# Fitting an antibody to a phage SGNH hydrolase

The surface covered by this antibody Fv was mostly helical, with an exposed tryptophan and a tyrosine lying among polar and charged side chains. It belongs to an SGNH hydrolase domain-containing protein from an uncultured Caudovirales phage.

Target sequence: MLECLIVGDSIAVGTSNVKMECESYAKSGINSSNWNKKYKDVNLKSEVVIISLGSNDYKGIDTEKEIKLLRNKVKASRVYWILPAIKPHVQDIVKKVAEENGDIILPITRLQKDGIHPSWAGYKELAEKAK

Starting antibody: VH: QVQLVESGGNVVQPGRSLRLSCTASGFISKKDSQHWVRQAPDKGLEWVAIIFQKSDQMFYADSVKGRFTISRDNSKDTLYLQMNSLRAEDTAVYYCAKTPKKSGFSFTMDVWGQGTTVTVSS VL: DIQMTQSPSTLSASVGDRVTITCRASQSVKNYVAWYQQKPGKAPKLLIYKANTLYSGVPSRFSGSGSGTEFTLTISGLQPDDFATYYCQQGYDYATFGQGTKVEIK

In silico complex, binder last:
Amino acid sequence: MLECLIVGDSIAVGTSNVKMECESYAKSGINSSNWNKKYKDVNLKSEVVIISLGSNDYKGIDTEKEIKLLRNKVKASRVYWILPAIKPHVQDIVKKVAEENGDIILPITRLQKDGIHPSWAGYKELAEKAK
Amino acid sequence: QVQLVESGGNVVQPGRSLRLSCTASGFISKKDSQHWVRQAPDKGLEWVAIIFQKSDQMFYADSVKGRFTISRDNSKDTLYLQMNSLRAEDTAVYYCAKTPKKSGFSFTMDVWGQGTTVTVSS
Amino acid sequence: DIQMTQSPSTLSASVGDRVTITCRASQSVKNYVAWYQQKPGKAPKLLIYKANTLYSGVPSRFSGSGSGTEFTLTISGLQPDDFATYYCQQGYDYATFGQGTKVEIK
């Protein structure tokens, strides 16, 4: 059984730099639809799974459909969603999907000046909270 | 045993560009992060930039953001620092260094190069 | 930026002395503090990481303590090889070095 797994976009990439015991399937700039395409054959079985997606979704993407598709493939004891710092519509979708599955929301408490990406300390806090 | 060797330091005028290189010899883990740290004459150490080898993610000190770019060429096992729009205050010895993935290091720098000197003056 | 303030700036000591260098962070850095030794013309060497953990190959006369905002490096039984400049560094949010403490022979 894999100890932990990190999936998603640039925020997942940054979190994987700090939480080094996790395997990662992450790419900077990726949207939820392209993530599902790129990683369609990956086994999402782990004790812990940490997900960051949605910050790069544009209006043509059905974010809820895409992240539910991902979530339905996940086999884990604990699932964490890193809440995007932007796009209130996406934030609401992530909260809804997490609630429906009994998953845990991790807010980003320390941001870089861009208001999107965690600072170095923000990444450390995400890694520490995602037990 | 890993050894890091910097090169490319020079005397240049303000506004010019310079590229520093850091070549590793010995065993280097693809999971280690790499840094540039500088030290102005008779001054302390100042962190400049980090690149995470695994994820190709980079962070910069505010003093160089937008002017300096850290990068790597995996085929040559070489770290670069591209320095544009150089200023007098960029005058320093530039060290490359690495942080091992080993638990508990917290982005500390266990292996350092010997440094290369950049002088920016009229 | 998290500032690291070292004291003293310069310290005169004799071989055999116990030397203590203090570093204060402008905000909590938990235990993400390292200590380095640097001699003139040479790169720094790592001594202590995670506030109190001795790096491999470093003599046991070096020790570190502290957490949060206050940290110390102690050299028990100073040796001739220990006359150097010492830097603290936080790695909690980016990396920031203290301004250094020069330990000189008296």

Residues are numbered sequentially along each chain, without an antibody numbering scheme. All structures were predicted by computer, and each outcome was calculated from the modelled interface rather than measured.

At the start, the antibody's CDR-H2 loop lay against target V13, N17 and Y123, while the light chain met target R110, A121, K124, E125 and E128. Both chains converged on target W120. Each variant was built on, and compared with, the best design so far, called the template.

## 1. Light-chain A95Y

Light-chain A95, in CDR-L3, only grazed target W120. With tyrosine in its place, the variant ranked lower than the starting antibody. The complex could not be modelled with confidence, so the cause is uncertain, though the ring may have been too bulky for this spot.

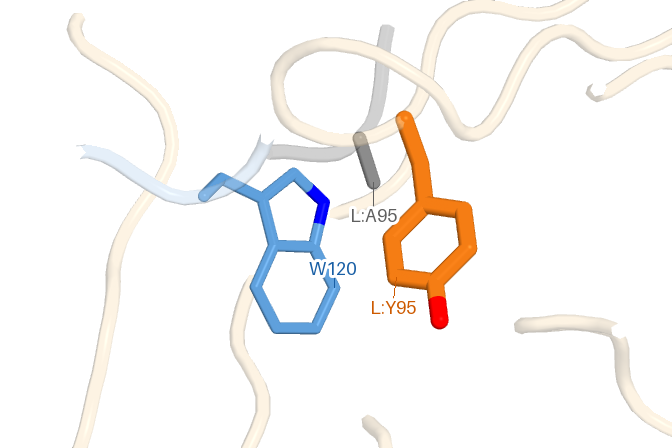
Light-chain A95Y beside target W120, with the old side chain in gray, the new one in orange and the target in blue. The close-ups each come from a single predicted structure, whose polar contacts are dashed; the text follows the consensus of the predictions, so the two can differ.

## 2. Heavy-chain Q57L and light-chain D93N

Heavy-chain Q57, which hydrogen-bonded to target N17 and Y123, became leucine. Light-chain D93, which rested on target A121 and hydrogen-bonded to the backbone there and at W120, became asparagine. The pair far outperformed the start in silico and became the template.

The leucine packed against target G14, N17 and Y123, while the asparagine kept only the A121 contacts. Heavy-chain F52 gained packing on target V18 and W120, although hydrogen bonds elsewhere to target N17 and R110 were lost. Better nonpolar packing around CDR-H2 may have outweighed the missing bonds, but neither mutation was tested alone.

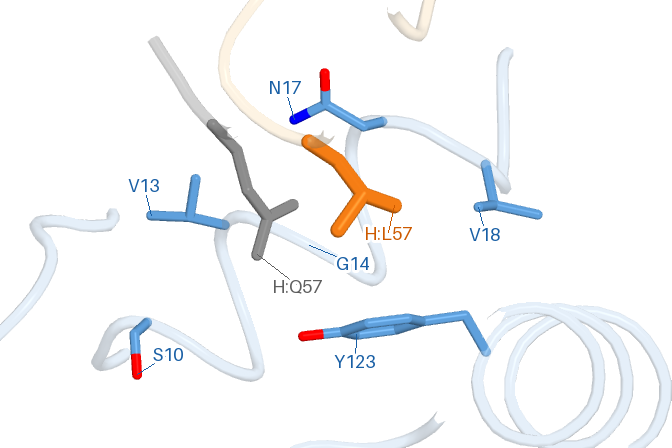
Heavy-chain Q57L among target V13, G14, N17, V18 and Y123.

## 3. Light-chain Y94L

Light-chain Y94, which lay against target W120 from CDR-L3, was changed to leucine. The predicted effect was strongly negative, and no reliable binding arrangement emerged. Leucine is hydrophobic too, but its branched shape may be a poor substitute for a broad, flat ring beside tryptophan.

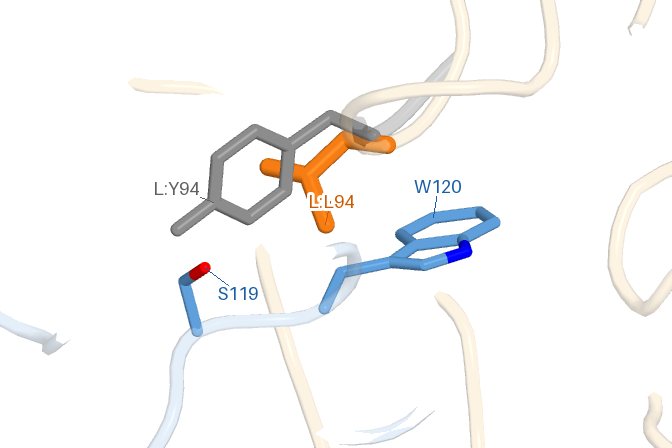
Light-chain Y94L near target S119 and W120, with the variant laid onto the template's pose.

## 4. Light-chain N93E

Light-chain N93 touched target A121 and hydrogen-bonded to its backbone. On mutation to glutamate, the modelled interaction got stronger, and this variant became the template.

The glutamate kept those contacts and added a salt bridge to target R110 and a hydrogen bond to target S119. The original aspartate had carried the same charge without forming that bridge, so the extra reach of glutamate probably mattered.

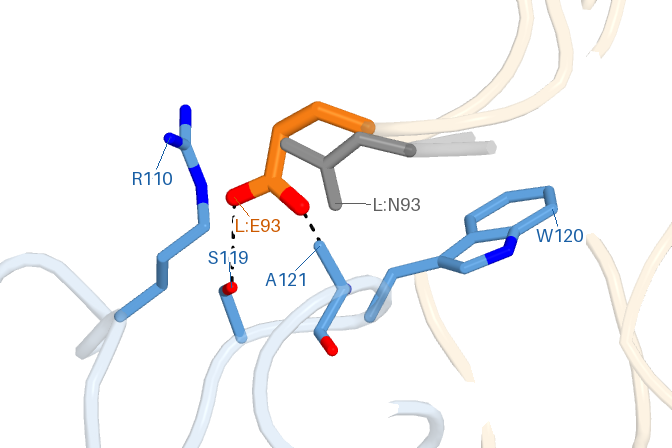
Light-chain N93E with target R110, S119, W120 and A121.

## 5. Light-chain K30S

In CDR-L1, light-chain K30 formed a salt bridge with target E125. The serine variant underperformed the template in silico. Its short, neutral side chain found no lasting contact, and heavy-chain W47 and I50 came away from target W120. New hydrogen bonds elsewhere, to target W120 and K124, apparently did not make up for the lost charge pair and packing.

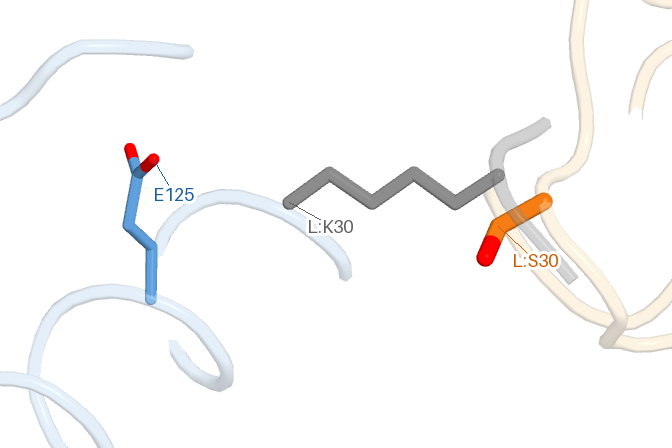
Light-chain K30S and target E125.

## 6. Light-chain A95G

Light-chain A95, still at the fringe of target W120, was trimmed to glycine. The ranking was essentially unchanged, and the template kept its alanine. Glycine brushed the tryptophan just as lightly. Taken with the tyrosine variant, this suggests that the methyl group contributed little and that the position mainly needed to stay small.

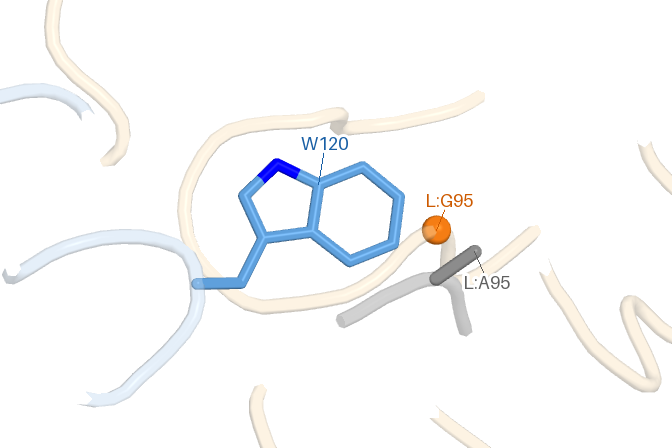
Light-chain A95G next to target W120.

## 7. Heavy-chain I50Y and S55W

Two CDR-H2 residues were enlarged. Heavy-chain I50, which leaned on target W120, became tyrosine, and heavy-chain S55, whose backbone hydrogen-bonded to target N17, became tryptophan. The variant ranked far lower. Its placement on the target was too uncertain to read contacts from, and either ring, or both, could have crowded the interface.

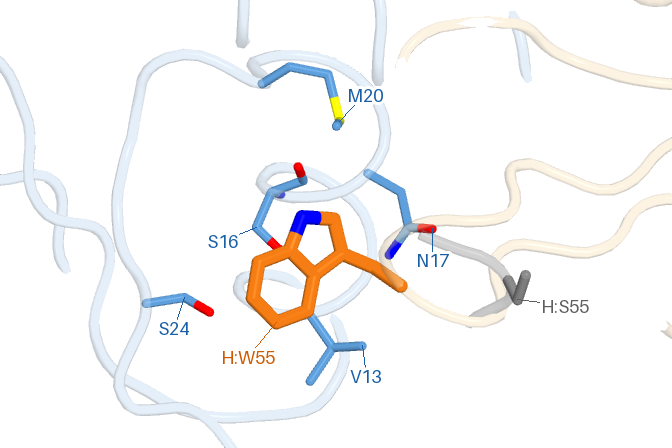
Heavy-chain S55W near target V13, S16, N17, M20 and S24, with the variant laid onto the template's pose.

## 8. Heavy-chain I50M and D56N

Here methionine replaced heavy-chain I50 against target W120. Asparagine replaced heavy-chain D56, which touched target V13 and hydrogen-bonded through its backbone to target N17. The modelled interaction got much weaker.

Methionine still reached the tryptophan, but the asparagine had no consistent partner, and other heavy-chain packing on target V18, M20 and W120 disappeared. The loop may have settled differently, although the two mutations' effects cannot be separated.

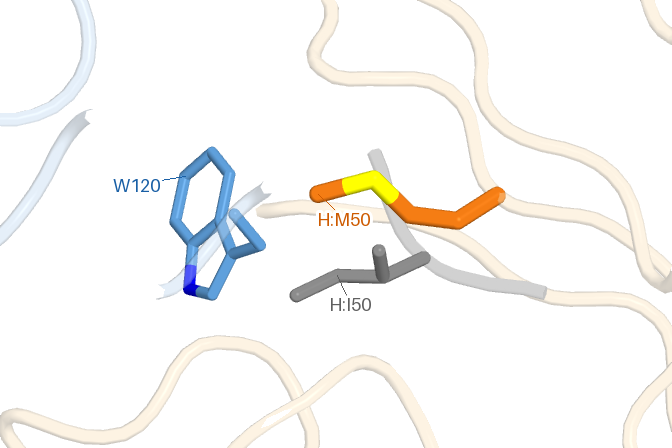
Heavy-chain I50M beside target W120.

## 9. Heavy-chain F59V

The ring of heavy-chain F59, in CDR-H2, spanned target Q112, S119, W120 and Y123. Shrinking it to valine had a large negative predicted effect. Valine held none of these contacts, and heavy-chain W47 and I50 also lost their packing on target W120. The phenylalanine probably both covered this patch and helped seat its neighbours.

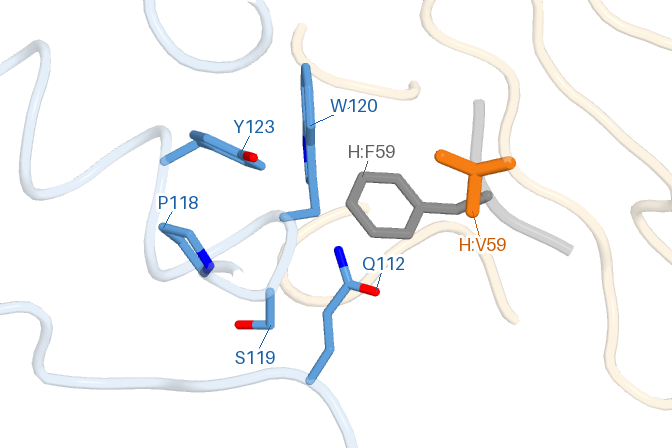
Heavy-chain F59V with target Q112, P118, S119, W120 and Y123.

## 10. Light-chain Y92K

Light-chain Y92 packed against target R110 and A121, hydrogen-bonded to target E125, and bonded through its backbone to target K124. With lysine here, the design underperformed by a wide margin in silico.

Although lysine can pair with glutamate, this one made no stable contact, and heavy-chain packing on target M20 and W120 was lost too. Removing the ring, or adding positive charge near the target's arginine and lysine, may have shifted the whole antibody.

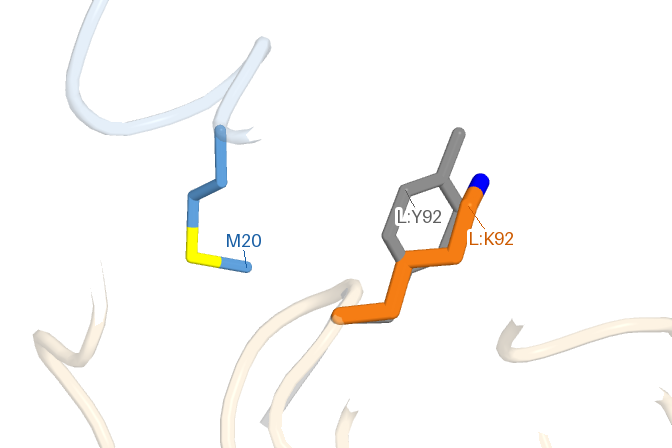
Light-chain Y92K and target M20, with the template laid onto the variant's pose.

## 11. Heavy-chain I50Q and light-chain Y94S

Heavy-chain I50 and light-chain Y94 both pressed against target W120, and they became glutamine and serine, respectively. This variant ranked far below the template. Both new side chains merely skimmed the tryptophan, and heavy-chain W47 lost its contact with it. The polar replacements likely opened up the hydrophobic enclosure around that ring, with the share of each unknown.

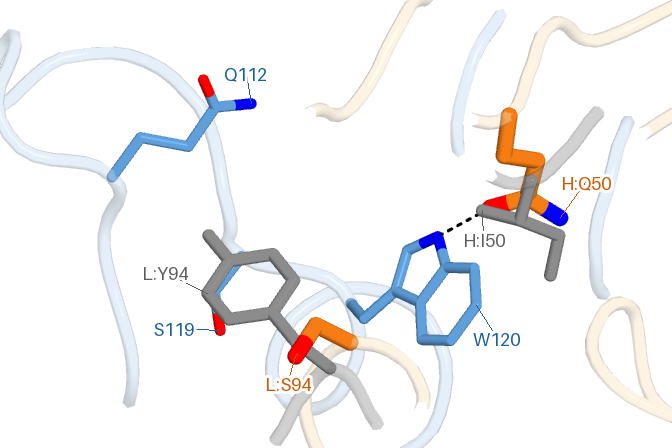
Light-chain Y94S and heavy-chain I50Q around target Q112, S119 and W120.

## 12. Heavy-chain F107D

Heavy-chain F107, in CDR-H3, sat against target W120 and K124. When it was mutated to aspartate, the modelled interaction got much stronger, and the variant was carried forward as the template.

The aspartate still touched the tryptophan and now formed a salt bridge with target K124. In CDR-H2, heavy-chain Q53 gained a hydrogen bond to the backbone of target N17. The likely lesson is that this position bordered a positive charge, which an acid could complement and a phenyl ring could only lie against.

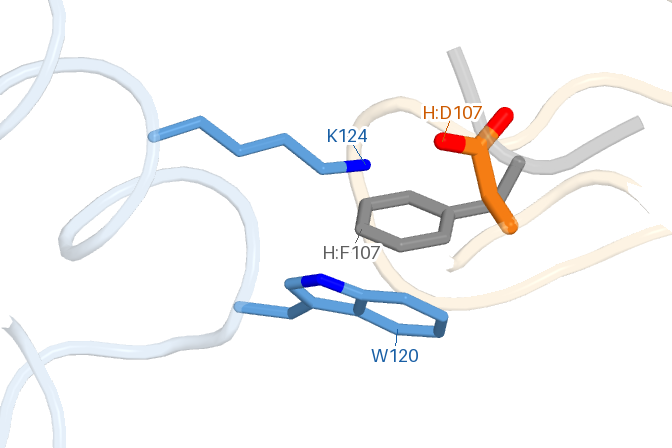
Heavy-chain F107D with target W120 and K124.

## 13. Heavy-chain D56G and light-chain E93D

Heavy-chain D56, which touched target V13 and hydrogen-bonded to target N17, became glycine. Light-chain E93, which bridged to target R110 and bonded to target S119, W120 and A121, became aspartate. The predicted effect was sharply negative.

Glycine made no persistent contact. The aspartate retained the hydrogen bonds but lost the salt bridge, again suggesting that it was too short. Either loss could have contributed to the drop.

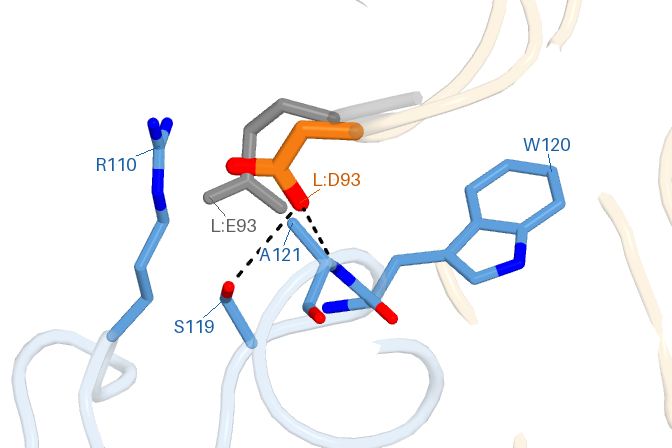
Light-chain E93D among target R110, S119, W120 and A121.

## 14. Light-chain G91S and Y94K

Serine replaced light-chain G91, whose backbone hydrogen-bonded to target K124, and lysine replaced light-chain Y94, which covered target S119 and W120. The pair underperformed in silico. The backbone bond survived, but the lysine hardly reached the tryptophan. Loss of the ring would fit the other variants at that position, although a cost from the serine cannot be excluded.

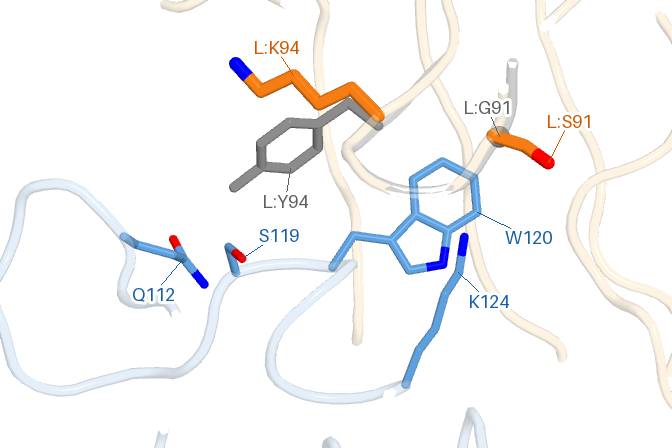
Light-chain Y94K and G91S with target Q112, S119, W120 and K124.

## 15. Heavy-chain F59Y and S106T

Heavy-chain F59, packed against target W120 and Y123, became tyrosine. Heavy-chain S106, in faint contact with target M20 and W120, became threonine. The variant ranked much lower.

The tyrosine hydrogen-bonded to the backbone of target P118 and W120 but no longer packed on Y123, and heavy-chain L57 left target G14. The threonine made only glancing contacts. Accommodating the new hydroxyl may have disturbed the nonpolar fit, though neither mutation was isolated.

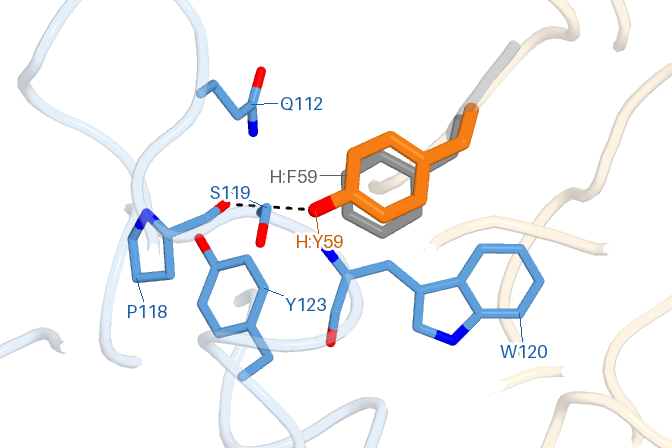
Heavy-chain F59Y near target Q112, P118, S119, W120 and Y123.

## What this target wants from a binder

The best design was variant 12, which ranked far above the start and had a confidently predicted interface. It carried heavy-chain Q57L and F107D, plus light-chain D93E, reached by way of asparagine.

Final antibody: VH: QVQLVESGGNVVQPGRSLRLSCTASGFISKKDSQHWVRQAPDKGLEWVAIIFQKSDLMFYADSVKGRFTISRDNSKDTLYLQMNSLRAEDTAVYYCAKTPKKSGFSDTMDVWGQGTTVTVSS VL: DIQMTQSPSTLSASVGDRVTITCRASQSVKNYVAWYQQKPGKAPKLLIYKANTLYSGVPSRFSGSGSGTEFTLTISGLQPDDFATYYCQQGYEYATFGQGTKVEIK

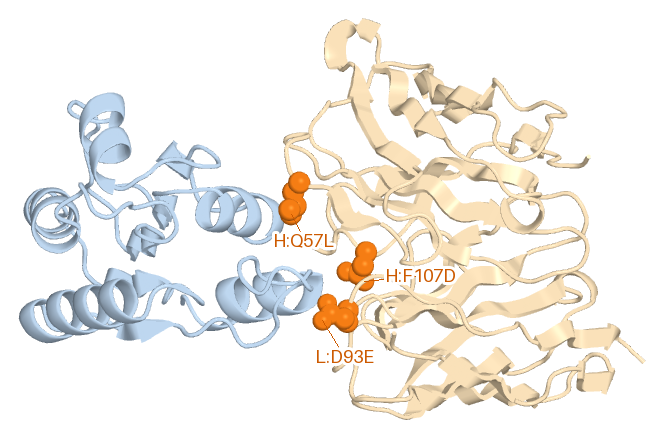
The final complex, with the target in pale blue, the antibody in pale orange and the side chains that differ from the start as orange spheres.

The predictions favor a hydrophobic enclosure for target W120, built from heavy-chain W47, I50, F52 and F59 and light-chain Y94. Single mutations support keeping the rings at the last two positions, as well as light-chain Y92 over target R110 and A121. Near target N17, they lean toward leucine at heavy-chain 57 and aspartate at heavy-chain 56, though that evidence, like that for heavy-chain I50, comes from paired mutations.

Around this core, they favor complementary charges: aspartate at heavy-chain 107 for target K124, glutamate at light-chain 93 to reach target R110, and lysine at light-chain 30 for target E125 and E128.

They disfavor a bulky ring at light-chain 95, removing those salt bridges, and giving up core packing, even where new hydrogen bonds appear. The one aromatic residue replaced with a predicted gain was heavy-chain F107, where the substitute kept touching the tryptophan and also found a charged partner.